The binder covers a largely helical patch on the crossover junction endodeoxyribonuclease RuvC from Chlorobiales, where methionine and aromatic side chains lie among lysines and exposed backbone groups. All structures here are computed, and all effects on binding are predicted by scoring them, not measured.

Target sequence: MITLGVDPGSIVTGYGVIGKSEAGFRVFDYSAIRPGGKCDFPQRIKYIYDTLEKVICAYKPTQLSLETAFYGKNAQSALKLGQVRGAIIILAMNYNLKFVEYSPREVKKSVAGTGNASKEQVAYMVKKMLSIDDEKMALDTSDALAIALCGHFKSASMAASEFKKQSRKATSWGEYILQNPQVVVK

Starting minibinder, 90 residues: DDDDEARFRRRVRRALRRVIRRALDPANRRLRRAYRRMIRENRALGLDPEDVLYSQLSNWLAQAGDDDDEEEIEEVVEQGEQFIFIFLNN

Structure prediction before any mutation:
Amino acid sequence: MITLGVDPGSIVTGYGVIGKSEAGFRVFDYSAIRPGGKCDFPQRIKYIYDTLEKVICAYKPTQLSLETAFYGKNAQSALKLGQVRGAIIILAMNYNLKFVEYSPREVKKSVAGTGNASKEQVAYMVKKMLSIDDEKMALDTSDALAIALCGHFKSASMAASEFKKQSRKATSWGEYILQNPQVVVK
Amino acid sequence: DDDDEARFRRRVRRALRRVIRRALDPANRRLRRAYRRMIRENRALGLDPEDVLYSQLSNWLAQAGDDDDEEEIEEVVEQGEQFIFIFLNN
């Protein structure tokens, strides 16, 4: 099962691609999407869409996970973010991806144990869980990886639950660790 | 519903108690060392180590199914132990 997590932002959109196999979690890709300064807003939306489309084609995820939006701020910023999210939703539908949204509290709680976790606490836990050695990783990218991890944990479908009941294999950190020889007792 | 949620929480707490009991067992030296390290690192970041562990067990139990099947609970417990081991190696 491969999940694409997306953290849409008005200036930067983060994404992360995580696979879950018998060996545990594997990070396939993560990056921040920064449309050029010359792009008007429709061109920025298209750039985000096209970039995520390339990611979908390269890694063939089965789910796109997004964080729910609660807009208690500036109405214009909320509308722009909604347009970016709308483009991402349509992209997911065009590729027959399962589309799932998670609240900020759900994401934080699933990764860091509390819905009130700071971005730094979430980033630490993401790096720990995925064995990322990461002076390179932006916080928007760690948020996107957290959304993807939450997608793997929350298995929102009754059919997925029934299949896991029959086939319990191979989706744990321990199996990932055992596949990595660096995890030797000292 | 409220009954389903309460039953789910009881199942998570059962798994949590079992993981902690194993982590405190003197015979489980490697797991015990990992658990103590997890506690120290989480507390240093301002995270409650039991909340972190509870959430991870909840994540795995939500994938396992609705039954009080002992096999499913034991699978979740094993995932909790493997999560604790992450802290020994980093």
């Amino acid at each position: 099962m491969i999940t694409l997590g997306v953290d849409p932002g008005s200036i930067v959109t983060g994404y992360g691609v995580i696979g879950k196999s018998e060996a545990g979690f594997r990070v396939f890709d993560y990056s921040a999407i920064r449309p050029g300064g010359k792009c008007d807003f429709p061109q920025r939306i298209k750039y985000i869409y096209d970039t995520l489309e390339k990611v979908i084609c390269a890694y063939k995820p089965t789910q796109l996970s997004l964080e729910t939006a609660f807009y208690g701020k500036n109405a214009q910023s909320a509308l722009k973010l909604g347009q970016v999210r709308g483009a991402i939703i349509i992209l997911a539908m065009n590729y027959n991806l399962k589309f799932v949204e998670y609240s900020p509290r759900e994401v934080k709680k699933s990764v860091a144990g509390t819905g009130n976790a700071s971005k730094e606490q979430v980033a630490y836990m993401v790096k720990k869980m995925l064995s990322i050695d990461d002076e390179k990783m932006a916080l928007d990218t760690s948020d996107a990886l957290a959304i993807a991890l939450c997608g793997h944990f929350k298995s929102a479908s009754m059919a997925a639950s029934e299949f896991k009941k029959q086939s319990r294999k191979a989706t744990s950190w321990g199996e990932y660790i055992l596949q990595n020889p660096q995890v030797v007792v000292k | 519903d409220d009954d389903d949620e309460a039953r789910f929480r009881r199942r998570v707490r059962r798994a949590l108690r079992r993981v902690i009991r194993r982590a405190l067992d003197p015979a489980n030296r490697r797991l015990r060392r990992a658990y103590r390290r997890m506690i120290r690192e989480n507390r240093a970041l301002g995270l409650d180590p039991e909340d972190v562990l509870y959430s991870q067990l909840s994540n795995w139990l939500a994938q396992a199914g609705d039954d009080d099947d002992e096999e499913e609970i034991e699978e979740v417990v094993e995932q909790g132990e493997q999560f604790i081991f992450i802290f020994l190696n980093n």

At the outset, the binder's Leu47, Val52 and Phe83 gather around target Met125, while its Ile86, Phe87 and Asn90 rest against target Lys128. Its second and third helices supply the polar contacts. Each round makes substitutions in the current lead, the best binder so far.

## Round 1: Positions 30, 41 and 86

R30A, E41K and I86A together are far inferior to the starting design by the score. Binder Glu41 ordinarily hydrogen-bonds to target Tyr124 and forms a salt bridge with target Lys128, whereas binder Arg30 has no regular partner. The variant cannot be placed reliably. Reversing a charge and trimming Ile86 beside the same lysine are both plausible causes.

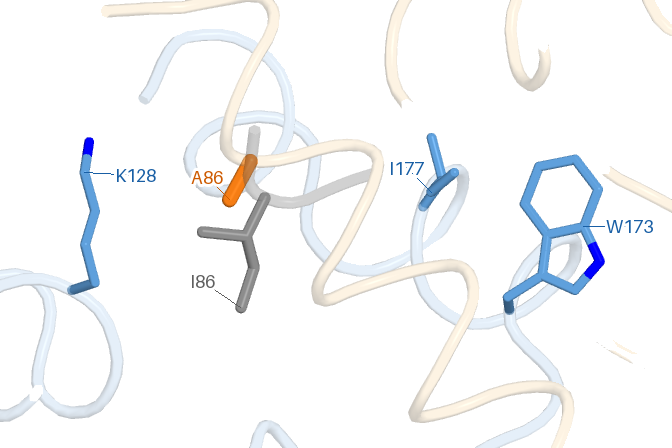
Binder substitution I86A near target Lys128, Trp173 and Ile177, with the old side chain gray, the new one orange and target residues blue. Here and below, any dashes link polar atoms that lie close in one sampled model; the text counts only contacts that most of the models share.

## Round 2: Positions 63 and 89

Q63G with N89D leaves the score about level. The binder shifts, and its Gly63 only grazes target Ser157, Ala160 and Ser161, where glutamine hydrogen-bonds to target Lys20. That bond appears dispensable. Binder position 89 stays unengaged, and neither substitution is kept.

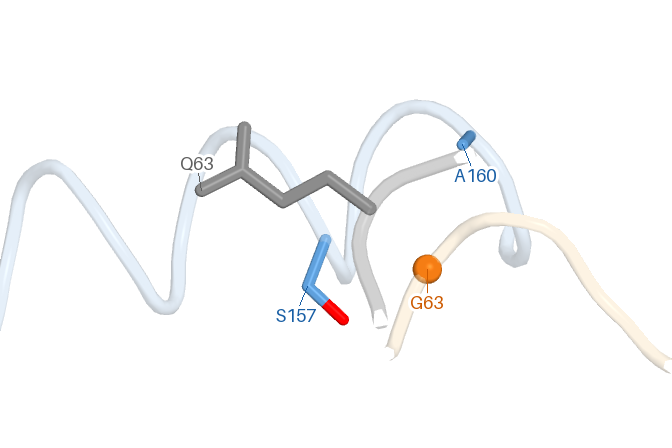
Q63G near target Ser157 and Ala160, with the old binder superposed on the new pose.

## Round 3: Position 83

By the score, F83Y is inferior to the current lead. Binder Phe83 lies against target Met125, and with tyrosine no dependable binding geometry emerges. The added hydroxyl probably suits these nonpolar surroundings poorly.

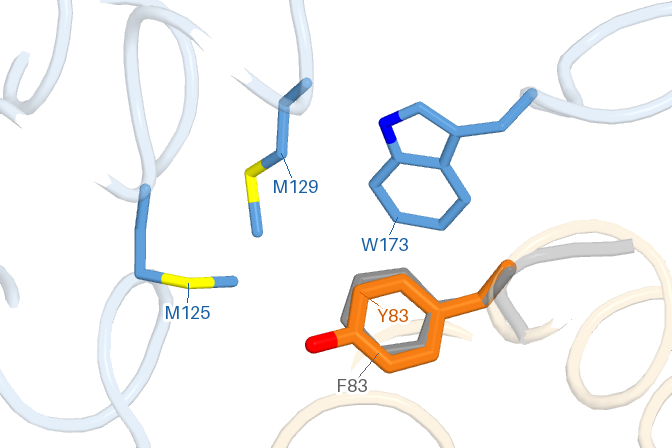
F83Y near target Met125, Met129 and Trp173, with the variant superposed on the earlier pose.

## Round 4: Positions 47 and 83

Combining L47F with F83Y gives a design far inferior to the current lead. Binder Leu47 normally fits against target Gln121 and Met125, but this variant's placement is uncertain. The loss exceeds that from F83Y alone, suggesting that the larger ring at 47 adds crowding.

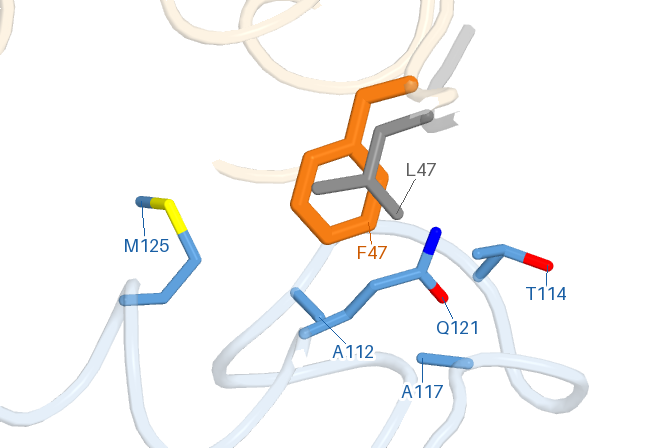
L47F near target Ala112, Gln121 and Met125.

## Round 5: Positions 55 and 79

The pair S55W and Q79Y is inferior by the score. In the current lead, Ser55 hydrogen-bonds to the backbone of target Lys109, and binder Gln79 has no lasting contact. The variant has no trustworthy pose, perhaps because tryptophan cannot fit so near the target backbone.

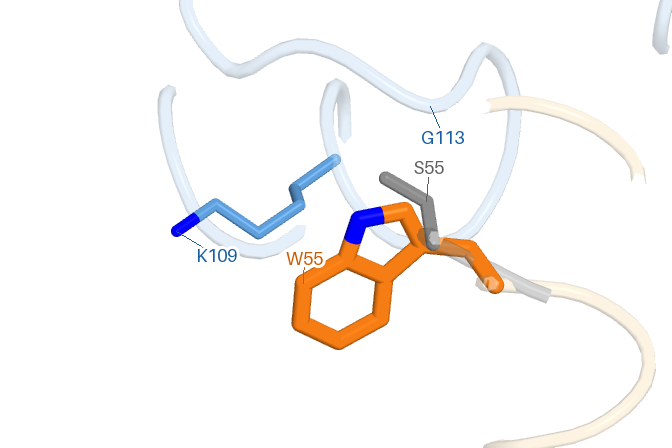
S55W beside target Lys109 and Gly113.

## Round 6: Position 45

L45H is superior by the score and becomes the current lead. Like leucine, histidine lies against target Tyr124 and keeps a backbone hydrogen bond to target Gln121. The binder repositions, however: its Asn42 now hydrogen-bonds to Tyr124, its Leu47 reaches the same ring, and its Gln79 meets target Trp173. The gain may come from this wider adjustment.

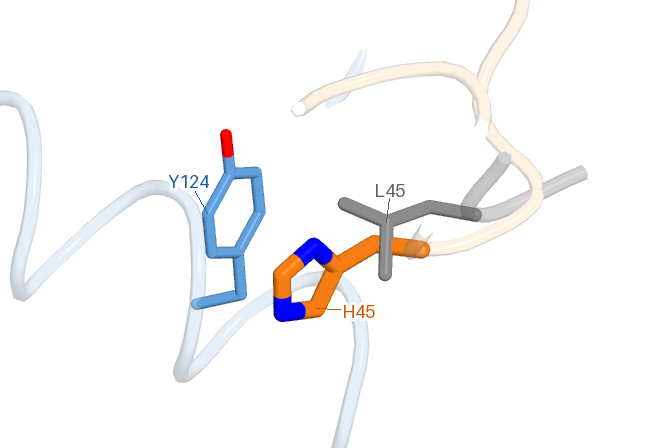
L45H beside target Tyr124.

## Round 7: Positions 71 and 87

With E71W and F87Y, the design is far inferior to the current lead. Of these fourth-helix residues, only Phe87 consistently touches the target, at Lys128. The variant cannot be positioned with confidence. A hydroxyl may disturb the ring's fit along the lysine, though the tryptophan could also contribute.

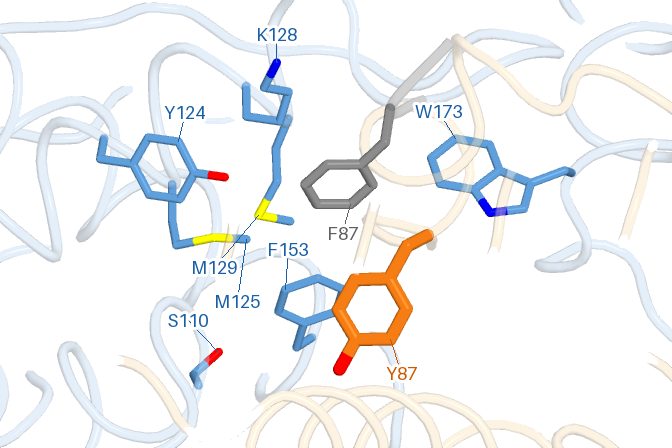
F87Y near target Met125, Lys128 and Met129, with the variant superposed on the earlier pose.

## Round 8: Position 56

Q56L proves inferior by the score. Binder Gln56 hydrogen-bonds to the backbone of target Ser110; leucine cannot, and leans on target Phe153 instead. The binder moves, losing the hydrogen bonds of its Asn42 and Ser55 and the contact of its Gln79. Nonpolar packing apparently fails to replace this polar anchor.

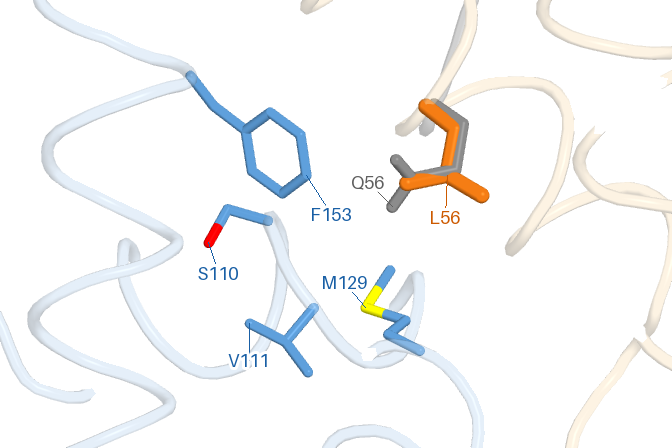
Q56L near target Ser110, Val111, Met129 and Phe153.

## Round 9: Positions 29 and 42

R29P and N42L yield a superior design, and both carry forward. Binder position 29 has no stable target contact before or after. Binder Leu42 gives up asparagine's hydrogen bond to target Tyr124 and only brushes that residue and neighbouring Met125. As the pose adjusts, binder Gln56 meets target Met129, and binder Gln79 leaves target Trp173. These exchanges do not clearly explain the gain.

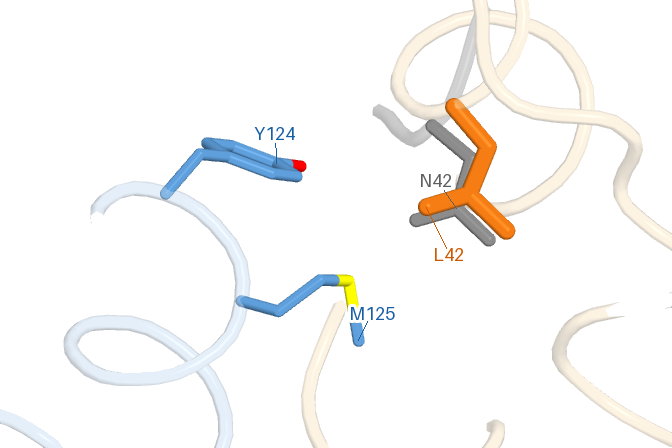
N42L beside target Tyr124 and Met125.

## Round 10: Positions 1, 45 and 62

D1Y, H45M and A62L score about even with the current lead, which stays. Binder Met45 reproduces histidine's contacts with target Gln121 and Tyr124, as a backbone bond and simple packing would allow. Binder position 62 remains marginal, near target Ser157, and position 1 remains unengaged.

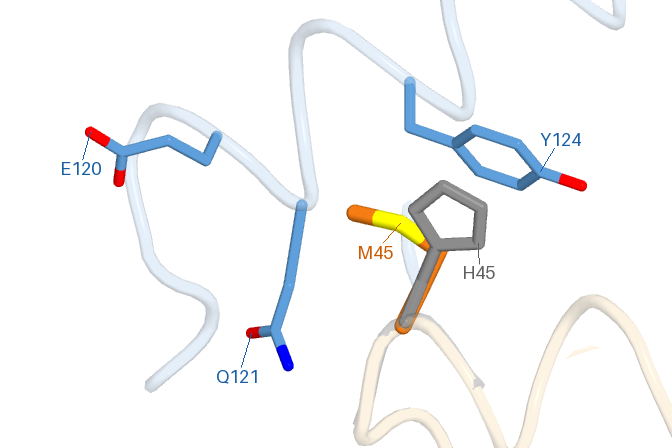
H45M near target Glu120, Gln121 and Tyr124, with the old binder superposed on the new pose.

## Round 11: Positions 63 and 90

Q63I plus N90Y is neither superior nor inferior, and is set aside. Binder Ile63 keeps a contact with target Ala156 and trades the hydrogen bond to target Lys20 for packing against target Phe153, seemingly a fair exchange. The binder's last residue loses only a faint contact with target Lys128.

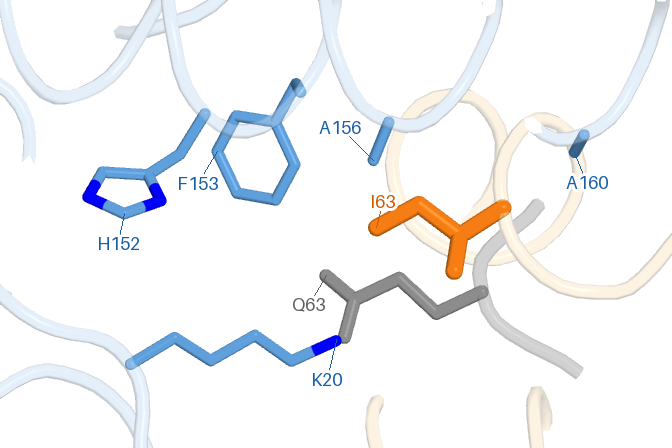
Q63I near target Lys20, Phe153 and Ala156.

## Round 12: Positions 1, 55 and 87

The combination of D1E, S55D and F87Y is far inferior by the score. No reliable complex results. Aspartate at binder position 55 lacks serine's hydrogen-bond donor and would bring charge near the backbone of target Lys109. F87Y, beside target Lys128, again accompanies a large loss, but neither effect is isolated.

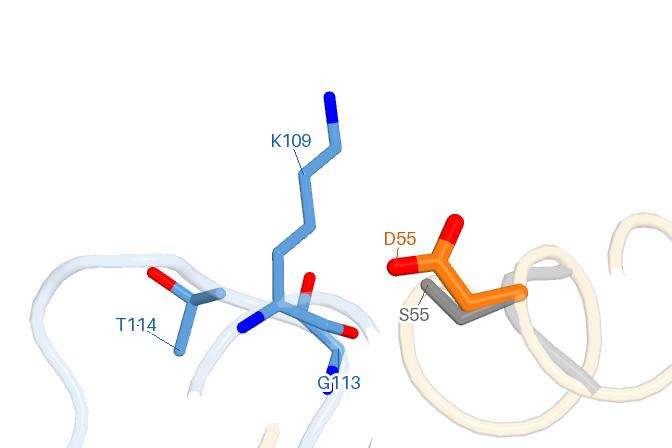
S55D near target Lys109, Gly113 and Thr114, with the variant superposed on the earlier pose.

## Round 13: Positions 55, 60 and 64

S55A, W60I and A64L are together superior by the score and enter the current lead. Binder Ala55 forfeits serine's hydrogen bond and just skims target Lys109, Ser110 and Gly113. Binder Ile60 drops tryptophan's contact with target Lys20, binder position 64 stays unengaged, and binder Gln56 leaves target Met129. Since contacts are mostly lost, they do not account for the improvement.

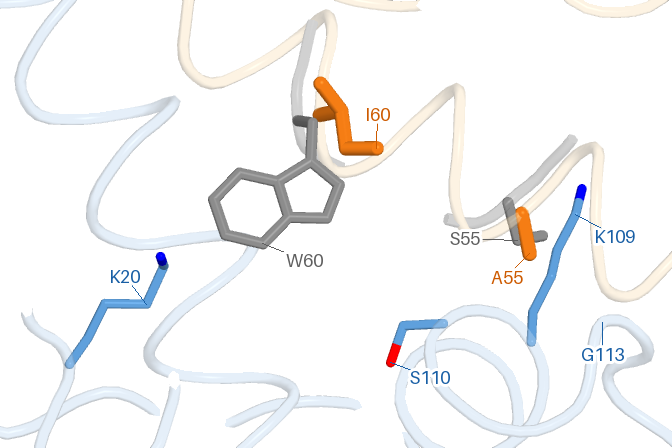
S55A and W60I with target Lys20, Lys109, Ser110 and Gly113.

## Round 14: Positions 65 and 83

Introducing G65L and F83N makes the design inferior to the current lead. In a shifted pose, binder Leu65 and Ala62 meet target Phe163 and Ser157, respectively. However, binder Asn83 abandons target Met125, binder Leu47 leaves target Tyr124, and binder Gln56 loses its bond to target Ser110. Gains at the edge seem not to repay these central losses.

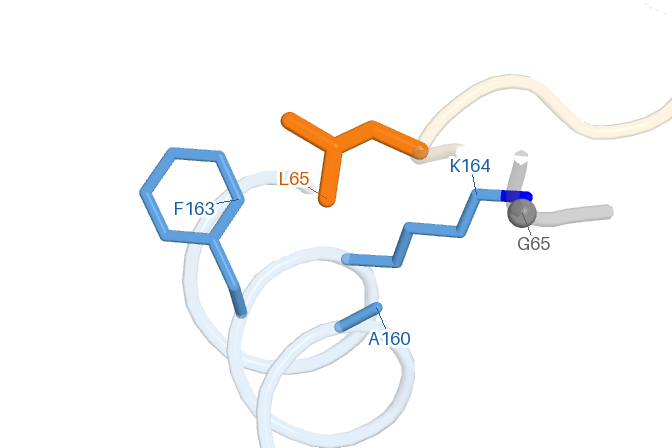
G65L near target Ala160, Phe163 and Lys164.

## Round 15: Position 67

D67V is essentially equivalent by the score and is not retained. Although the pose moves, neither side chain in this binder loop holds a target contact, which may explain the indifference.

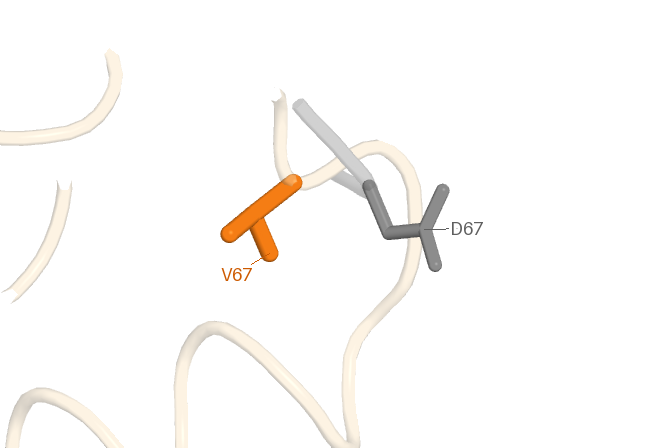
D67V, with no target residue near enough to draw.

## Round 16: Position 52

By the score, V52F is inferior. Binder Val52 touches target Met125; phenylalanine keeps that contact and also reaches target Met129, but binder Phe83 loses its hold on Met125. The two rings probably compete for space.

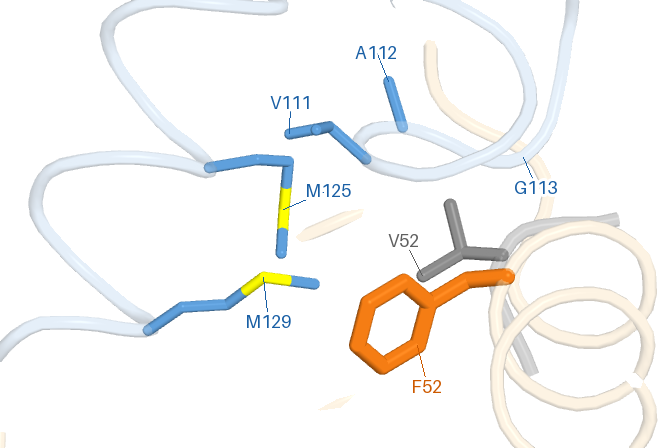
V52F near target Val111, Met125 and Met129.

## What the surface asks of a binder

The best design comes from round 13 and carries R29P, N42L, L45H, S55A, W60I and A64L. It is far superior to the start by the score, and its interface is predicted with confidence.

Final sequence: DDDDEARFRRRVRRALRRVIRRALDPANPRLRRAYRRMIRELRAHGLDPEDVLYAQLSNILAQLGDDDDEEEIEEVVEQGEQFIFIFLNN

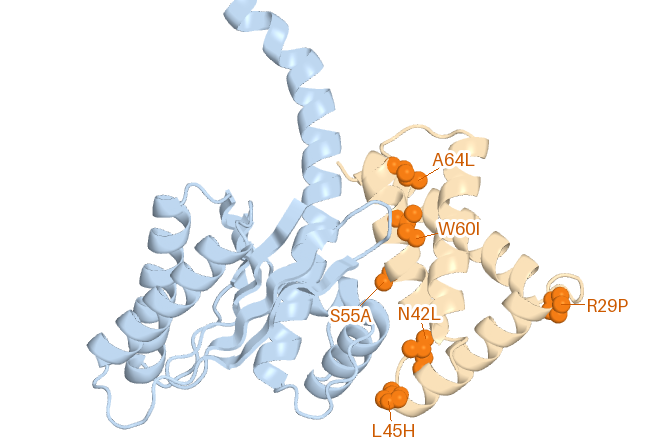
The whole final complex, with the target pale blue, the binder pale orange and side chains that differ from the start as orange spheres.

The predictions favor a closely fitted nonpolar cluster of binder Leu47, Val52 and Phe83 around target Met125. At target Lys128, they favor hydrophobic Ile86 and Phe87 together with acidic Glu41, although these binder positions are varied only in combinations. Binder His45 suits target Tyr124, and methionine appears comparable. The amides of binder Gln56 and Asn59 hold the backbone of target Ser110, though only Gln56 is tested by substitution. Binder position 55 seems to need a small side chain more than a hydrogen bond, while positions 63 and 67 are tolerant.

The predictions disfavor extra bulk or polarity around target Met125 and a nonpolar replacement for binder Gln56. Less certainly, they also argue against a positive charge at binder position 41, a large or acidic residue at 55, and tyrosine at 87.